Scientist: The target is a copper chaperone from Massilia cavernae: MSHNARIDAPIHMREIPMTYINLQLASSLHEAAVSRVVRALRAVPGVHAVDAQSEKSTVGINFDQDRTSQQELENVLADIGHRAKQNHSNGSCCGSCGG

The starting minibinder is: SEPELETIAFLAIMIVRQAADGEDIRDAARQFRRLLARAPGISAEEIIARAERHVERRYSDMPERERRRLLRRVRRVIRRAVRRRQ

Modelled complex:
Amino acid sequence: MSHNARIDAPIHMREIPMTYINLQLASSLHEAAVSRVVRALRAVPGVHAVDAQSEKSTVGINFDQDRTSQQELENVLADIGHRAKQNHSNGSCCGSCGG
Amino acid sequence: SEPELETIAFLAIMIVRQAADGEDIRDAARQFRRLLARAPGISAEEIIARAERHVERRYSDMPERERRRLLRRVRRVIRRAVRRRQ
């Protein structure tokens, strides 16, 4: 009586649950605000590393796709006044967008 | 795979940066080791090369002296971790 429903896990879905994204902020990120941005994002379950750069006003994030999402992280940023630009092409199809 | 290599390299960079800032690195280090264990065929040199490209792209406005120091520490983290992956 050990029948279990078949569980198919596509190989590509097992590749990496964690991912990296880089978000461009809509407004300049002052160096004094860097700590606040980092703390807010690290408080989100599933976020493992955050790199906020005031010079480029960007935020790099390693997070678990199973526990949070890019949209949730963008919402957190907006809540603290550091809204991300609404460009879905993170890093803009550099190098692999048909040349 | 390429996404795996990119993520591993970025985590190594963040371990060094968070440690330099006095931040807790335990979670990032755990994830770094977990991903390395899933990629036994990736050499330290491959990870280091990807980290160097990542730093060049992402930290292009970092002073050269600071960038060299960052990469020196990142290489050390990567080599230590790959050696311990056995």

Colleague: Every structure and change in binding described here is predicted rather than measured.

Scientist: The first mutant is R17T+D27N+Y59K. Binder R17 grazes target D51, D27 hydrogen-bonds to target H48, and Y59 hydrogen-bonds to target D51 while resting against Q53. Would this disrupt binding?

Colleague: Yes, predicted binding is weaker, so the starting design remains our template. No reliable pose emerges. Losing the tyrosine's bond or the aspartate's charge may contribute.

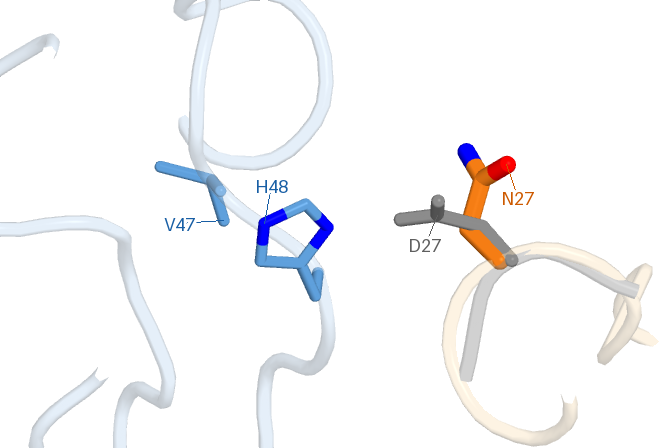
D27N overlaid on the template's pose near target V47 and H48, with the old side chain gray, the new orange and target residues blue. These views use one predicted model apiece and draw its polar contacts as dashes; the text counts only contacts that most of the models share.

Scientist: In E52R+H54F+R57H, binder E52 has no lasting contact, H54 leans on target Y20, and R57's backbone bonds to target K56. Does this undermine the template?

Colleague: No, it builds on it in the predictions and becomes the template. Both contacts survive and R52 stays free, though binder R58 loses its hydrogen bond to Y20. Phenylalanine may suit that aromatic neighbour better than polar histidine.

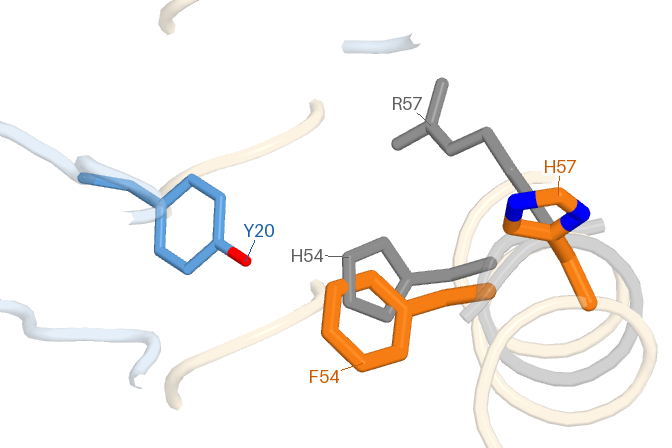
H54F and R57H, with target Y20.

Scientist: Binder L11, in helix 1, sits against target N62. Would L11V hold on more firmly?

Colleague: No, far less firmly, by prediction, and its placement is uncertain. Valine is shorter and less favourable in helices; either could matter.

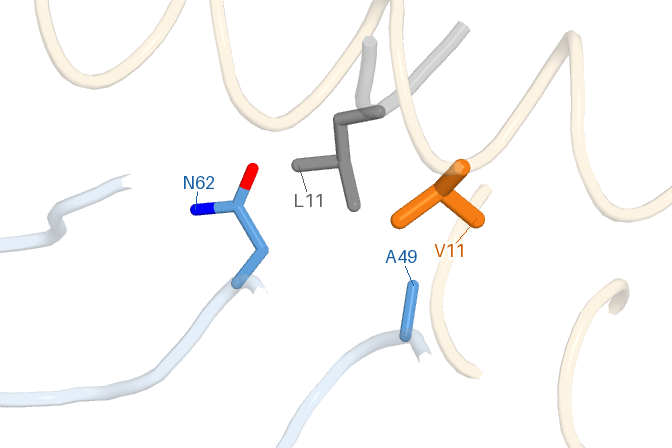
L11V near target A49 and N62.

Scientist: Binder T7, Q31 and L35 surround target M18, also touching target T19, H48 and I16 respectively. After T7N+Q31L+L35F, how well does it bind?

Colleague: Probably much less well, with no dependable modelled complex. The new shapes may fit poorly around M18, but none can be singled out.

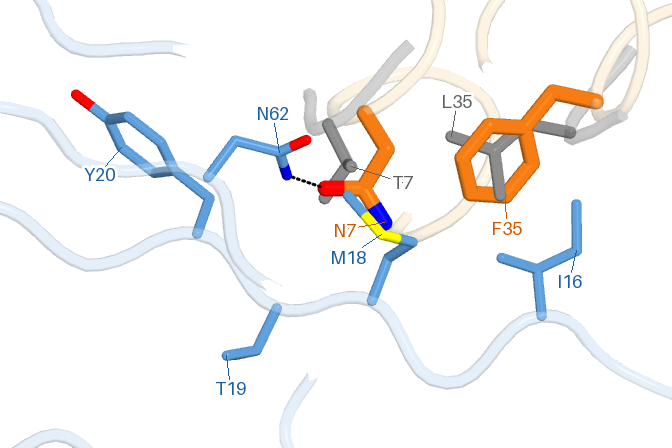
T7N and L35F with target I16, M18, Y20 and N62.

Scientist: Binder F10 lies across target strand residues Y20, D51, G60, I61 and N62. Where does F10Y stand against the template?

Colleague: Far behind in predicted binding, without a convincing pose. Tyrosine adds only a hydroxyl, suggesting this site lacks room or a bonding partner for it.

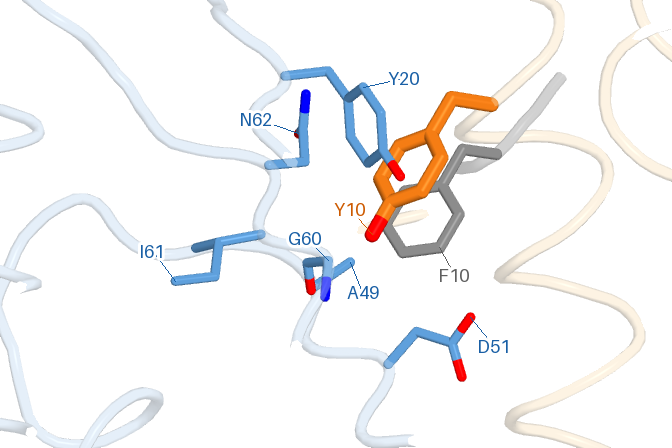
F10Y among target Y20, D51, G60 and N62.

Scientist: Next is L11Y+R34T+R38Q+P40A. Binder L11 touches target N62, R38 salt-bridges to target E15 and touches I16, and binder R34 and P40 lack steady partners. What's the effect?

Colleague: Strongly negative, as computed, leaving the pose unresolved. Tyrosine may crowd position 11, and glutamine cannot keep the salt bridge.

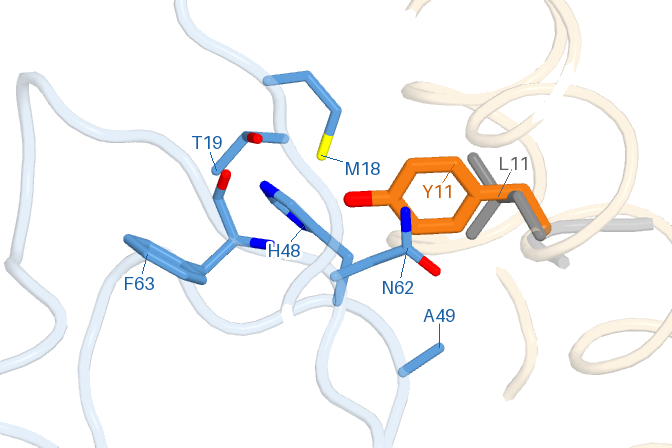
L11Y overlaid on the template's pose near target M18, H48 and N62.

Scientist: Binder F10 covers the target's strands, R34 is unengaged, and Y59 contacts target D51 and Q53. Would F10K+R34I+Y59R disrupt binding?

Colleague: Yes, severe disruption is predicted, with no trustworthy pose. Two contacting rings give way to flexible, charged chains, and burying lysine at position 10 would probably be costly.

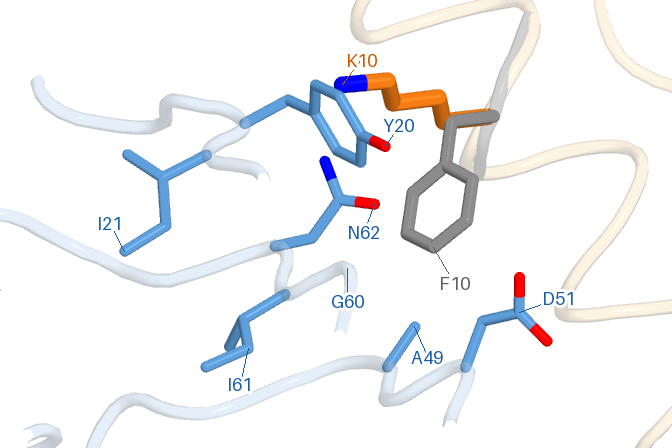
F10K overlaid on the template's pose near target Y20, G60 and N62.

Scientist: Consider T7L+F10H+Q31L+F54W. Binder T7 and Q31 flank target M18, while F10 and F54 share target Y20. Does this undermine the template?

Colleague: Yes, badly, according to the prediction. With no settled pose and both patches altered together, the cause remains unclear.

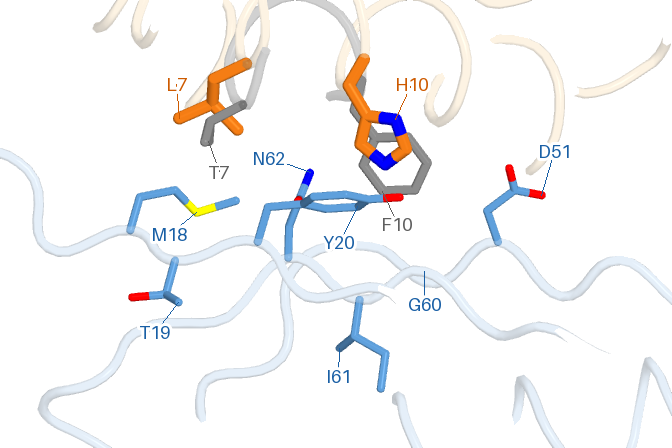
F10H and T7L with target M18, Y20 and N62.

Scientist: Binder R34, in helix 2, has no persistent target contact in this template. Would R34N grip more firmly?

Colleague: No, the expected grip is weaker. N34 finds no partner either, so contacts don't explain it. Asparagine's low helix preference might.

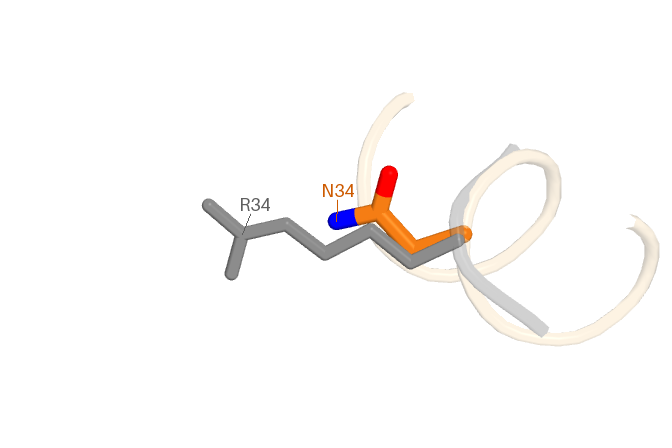
R34N, with no target residue close enough to draw.

Scientist: Binder R58 salt-bridges to target D51 and hydrogen-bonds to target N22 and T58, while its backbone bonds to target Q53 and K56. How well does R58E bind?

Colleague: Probably far less well; the prediction cannot place it reliably. Reversing the charge likely repels D51 and dismantles that network.

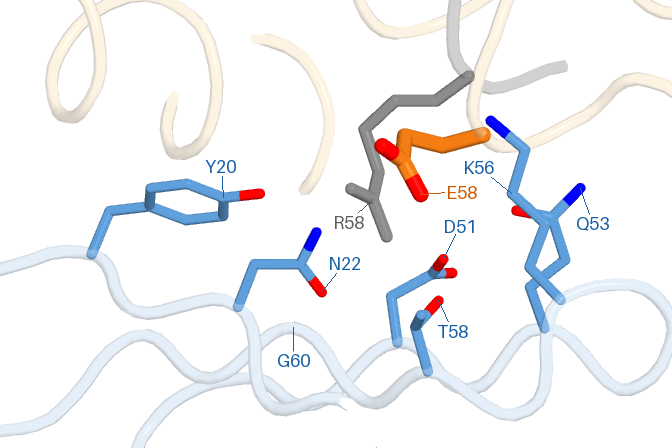
R58E with target N22, D51, Q53, K56 and T58.

Scientist: Binder P3, at the start of helix 1, makes no regular target contact. Where does P3R stand?

Colleague: Ahead in predicted binding, so it becomes the template. R3 has no steady partner either. Binder R58 and D61 gain packing against target D51 and E55 respectively, while H57 loses its bond to target K56. These shifts don't clearly explain the gain.

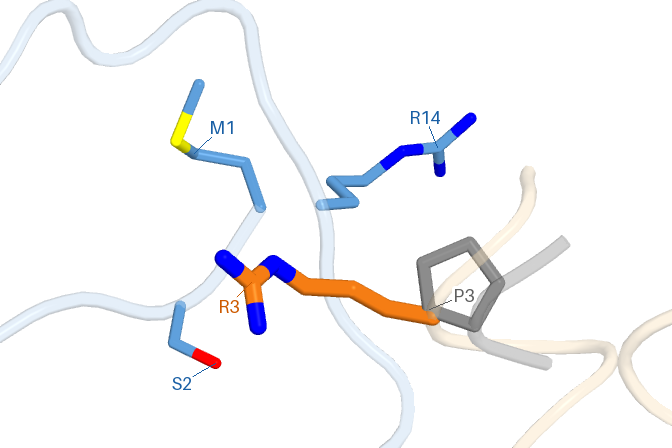
P3R near target M1, S2 and R14.

Scientist: Binder E6 rests against target Y20. What's the effect of E6M?

Colleague: Neutral, as predicted, so the template keeps E6. Methionine also meets Y20, and binder R58 gains a hydrogen bond to target T58. The charge here seems dispensable.

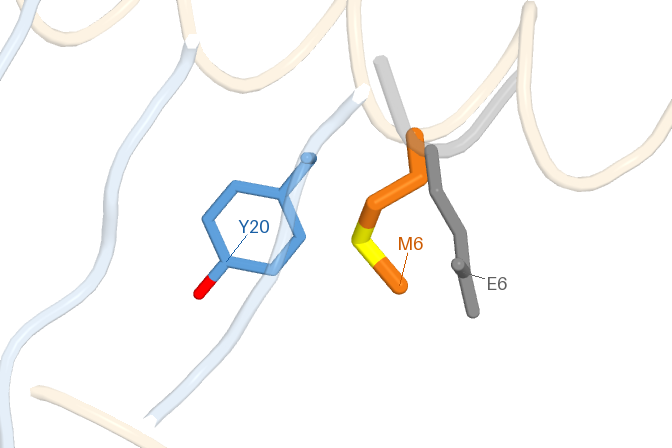
E6M beside target Y20.

Scientist: Binder Q31 nestles against target M18 and H48. Would Q31A disrupt binding?

Colleague: Yes, computed binding falls sharply. Alanine reaches only H48, and binder D27 loses its hydrogen bond to that histidine. Binder R34 now touches M18, but apparently cannot make up for the shorter side chain in this setting.

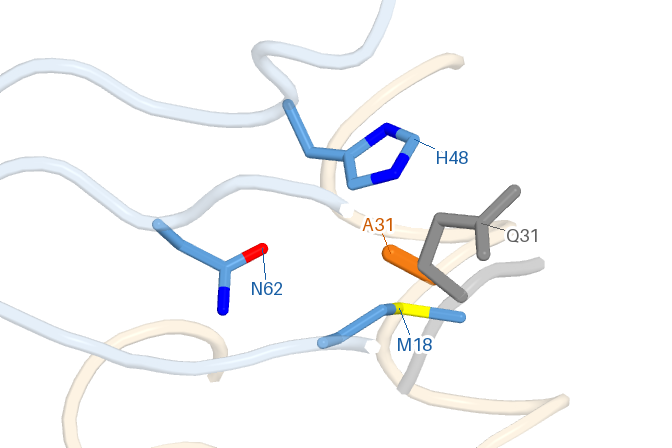
Q31A with target M18, H48 and N62.

Scientist: Binder R3 is unengaged, E4 touches target I16, and E6 touches target Y20. Does R3I+E4Q+E6D undermine the template?

Colleague: Yes, the predicted loss is large. I3 brushes target T19 and Q4 keeps I16, but D6 hardly reaches Y20. Since methionine is tolerated at position 6, length may matter there, though removing R3 could also hurt.

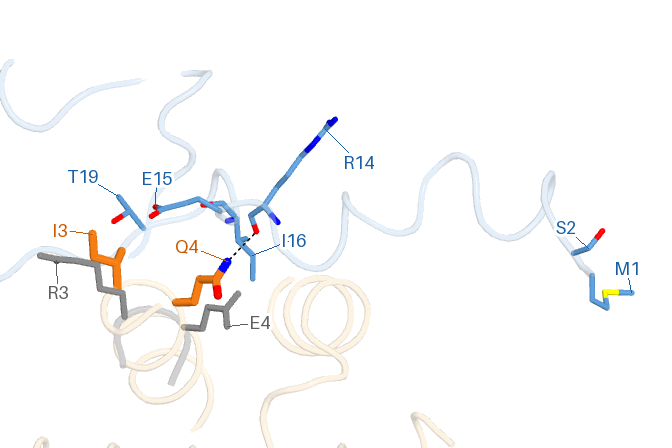
E4Q and R3I near target R14, E15, I16 and T19.

Scientist: Now F10L+R17P+Q18R+Q31H. Binder F10 covers the target's strands, R17 salt-bridges to target D51, Q18 hydrogen-bonds to target R42, and Q31 meets target M18 and H48. Would this hold more firmly?

Colleague: No, much less firmly in the modelling, with no clear pose. Proline may break helix 1, R18 may repel target R42, and leucine lacks the broad ring.

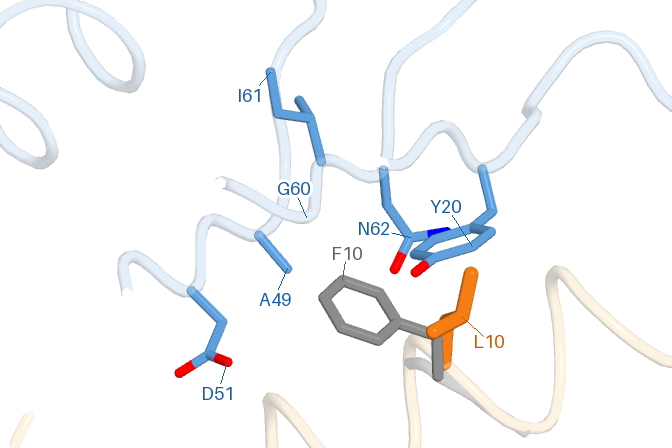
F10L overlaid on the template's pose near target Y20, G60 and N62.

Scientist: Binder R3, F10 and Q18 sit as before, and R38 bonds to the backbone of target E15. After R3M+F10H+Q18H+R38H, how well does it bind?

Colleague: Less well, the prediction suggests. H10 keeps target Y20 and hydrogen-bonds to N62, but loses D51, G60 and I61. H18 keeps target R42 and adds A49 and V50, H38 touches target I16, and M3 skims target T19. Reduced packing at position 10 may outweigh these additions.

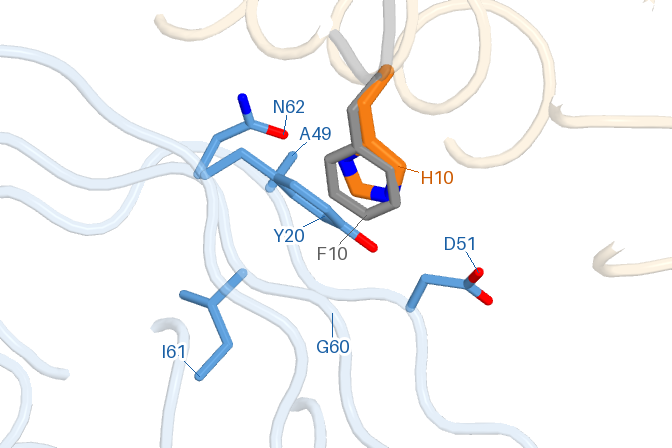
F10H among target Y20, D51, G60 and N62.

Scientist: Binder F54, in helix 3, lies against target Y20. Where does the reversion F54H stand?

Colleague: Far behind the template in computed binding. Histidine scarcely meets Y20, and binder L35 loses target M18. This isolated replacement shows that F54 matters, probably through hydrophobic ring packing.

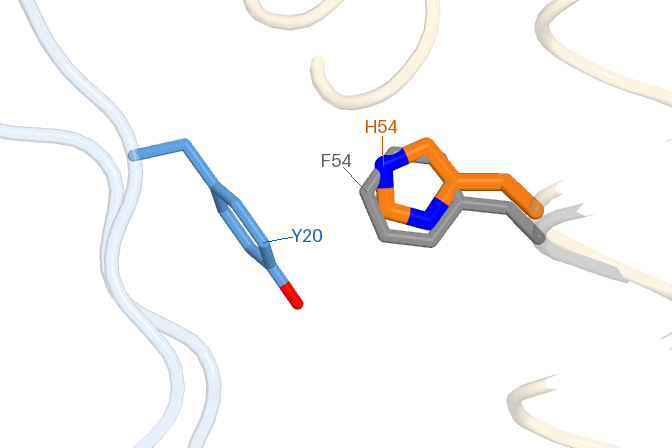
F54H beside target Y20.

Scientist: Take E4M+T7S+Q31A+D61G. Binder E4 touches target I16; T7 contacts target M18, T19, Y20 and N62; Q31 meets target M18 and H48; and D61 sits against like-charged target E55. What's the effect?

Colleague: Strongly positive in the predictions, making this the template. M4 keeps I16, S7 hydrogen-bonds to N62, and G61 leaves E55. A31 reaches both M18 and H48, and binder A28 gains a backbone-to-backbone bond with H48, though binder D27 and S60 lose hydrogen bonds. Smaller residues at 7 and 31 may together let the helices settle closer, which would explain why Q31A alone fares differently. A greasier partner for I16 and less repulsion could also help; no replacement can take sole credit.

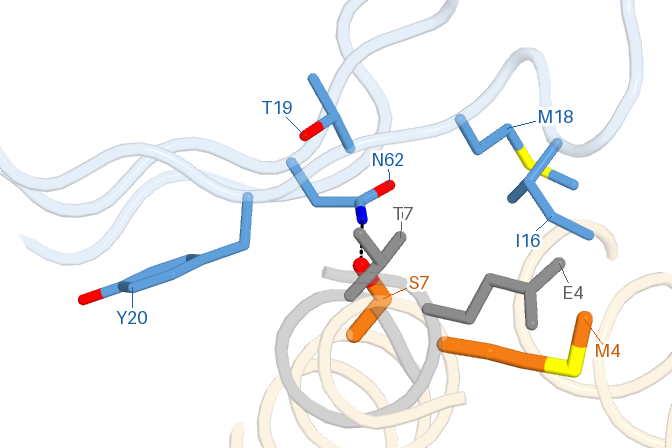
T7S and E4M with target I16, M18, Y20 and N62.

Scientist: Which design is best overall?

Colleague: That last mutant, predicted to bind far better than the start. It carries P3R+E4M+T7S+Q31A+E52R+H54F+R57H+D61G: SERMLESIAFLAIMIVRQAADGEDIRDAARAFRRLLARAPGISAEEIIARARRFVEHRYSGMPERERRRLLRRVRRVIRRAVRRRQ

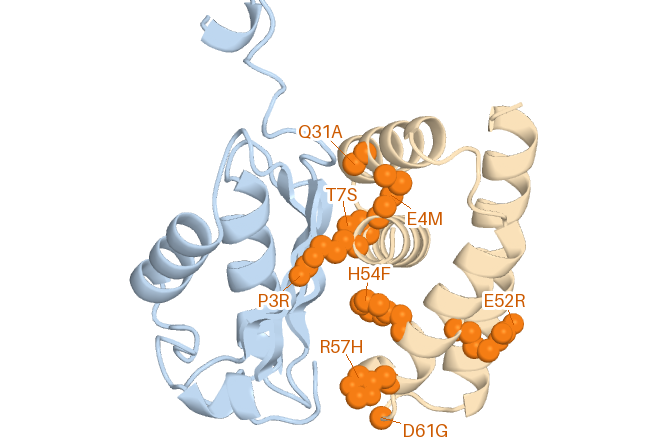
The final complex, with the target pale blue, the binder pale orange and side chains differing from the start as orange spheres.

Scientist: What does this target want from a binder?

Colleague: The predictions favor hydrophobic cover for its strands: binder F10 across the middle, L11 against target N62, and F54 against target Y20. Alongside, they favor positive or hydrogen-bonding partners for target D51, most clearly binder R58, accompanied by R17 and Y59. Arginine is also preferred at binder positions 3 and 34, for less obvious reasons.

Small residues at binder 7 and 31 are favored as a package with methionine at 4 and glycine at 61. The predictions argue against shortening 31 alone, swapping L11 for valine, returning histidine to 54, making 58 acidic, or adding even a hydroxyl to F10.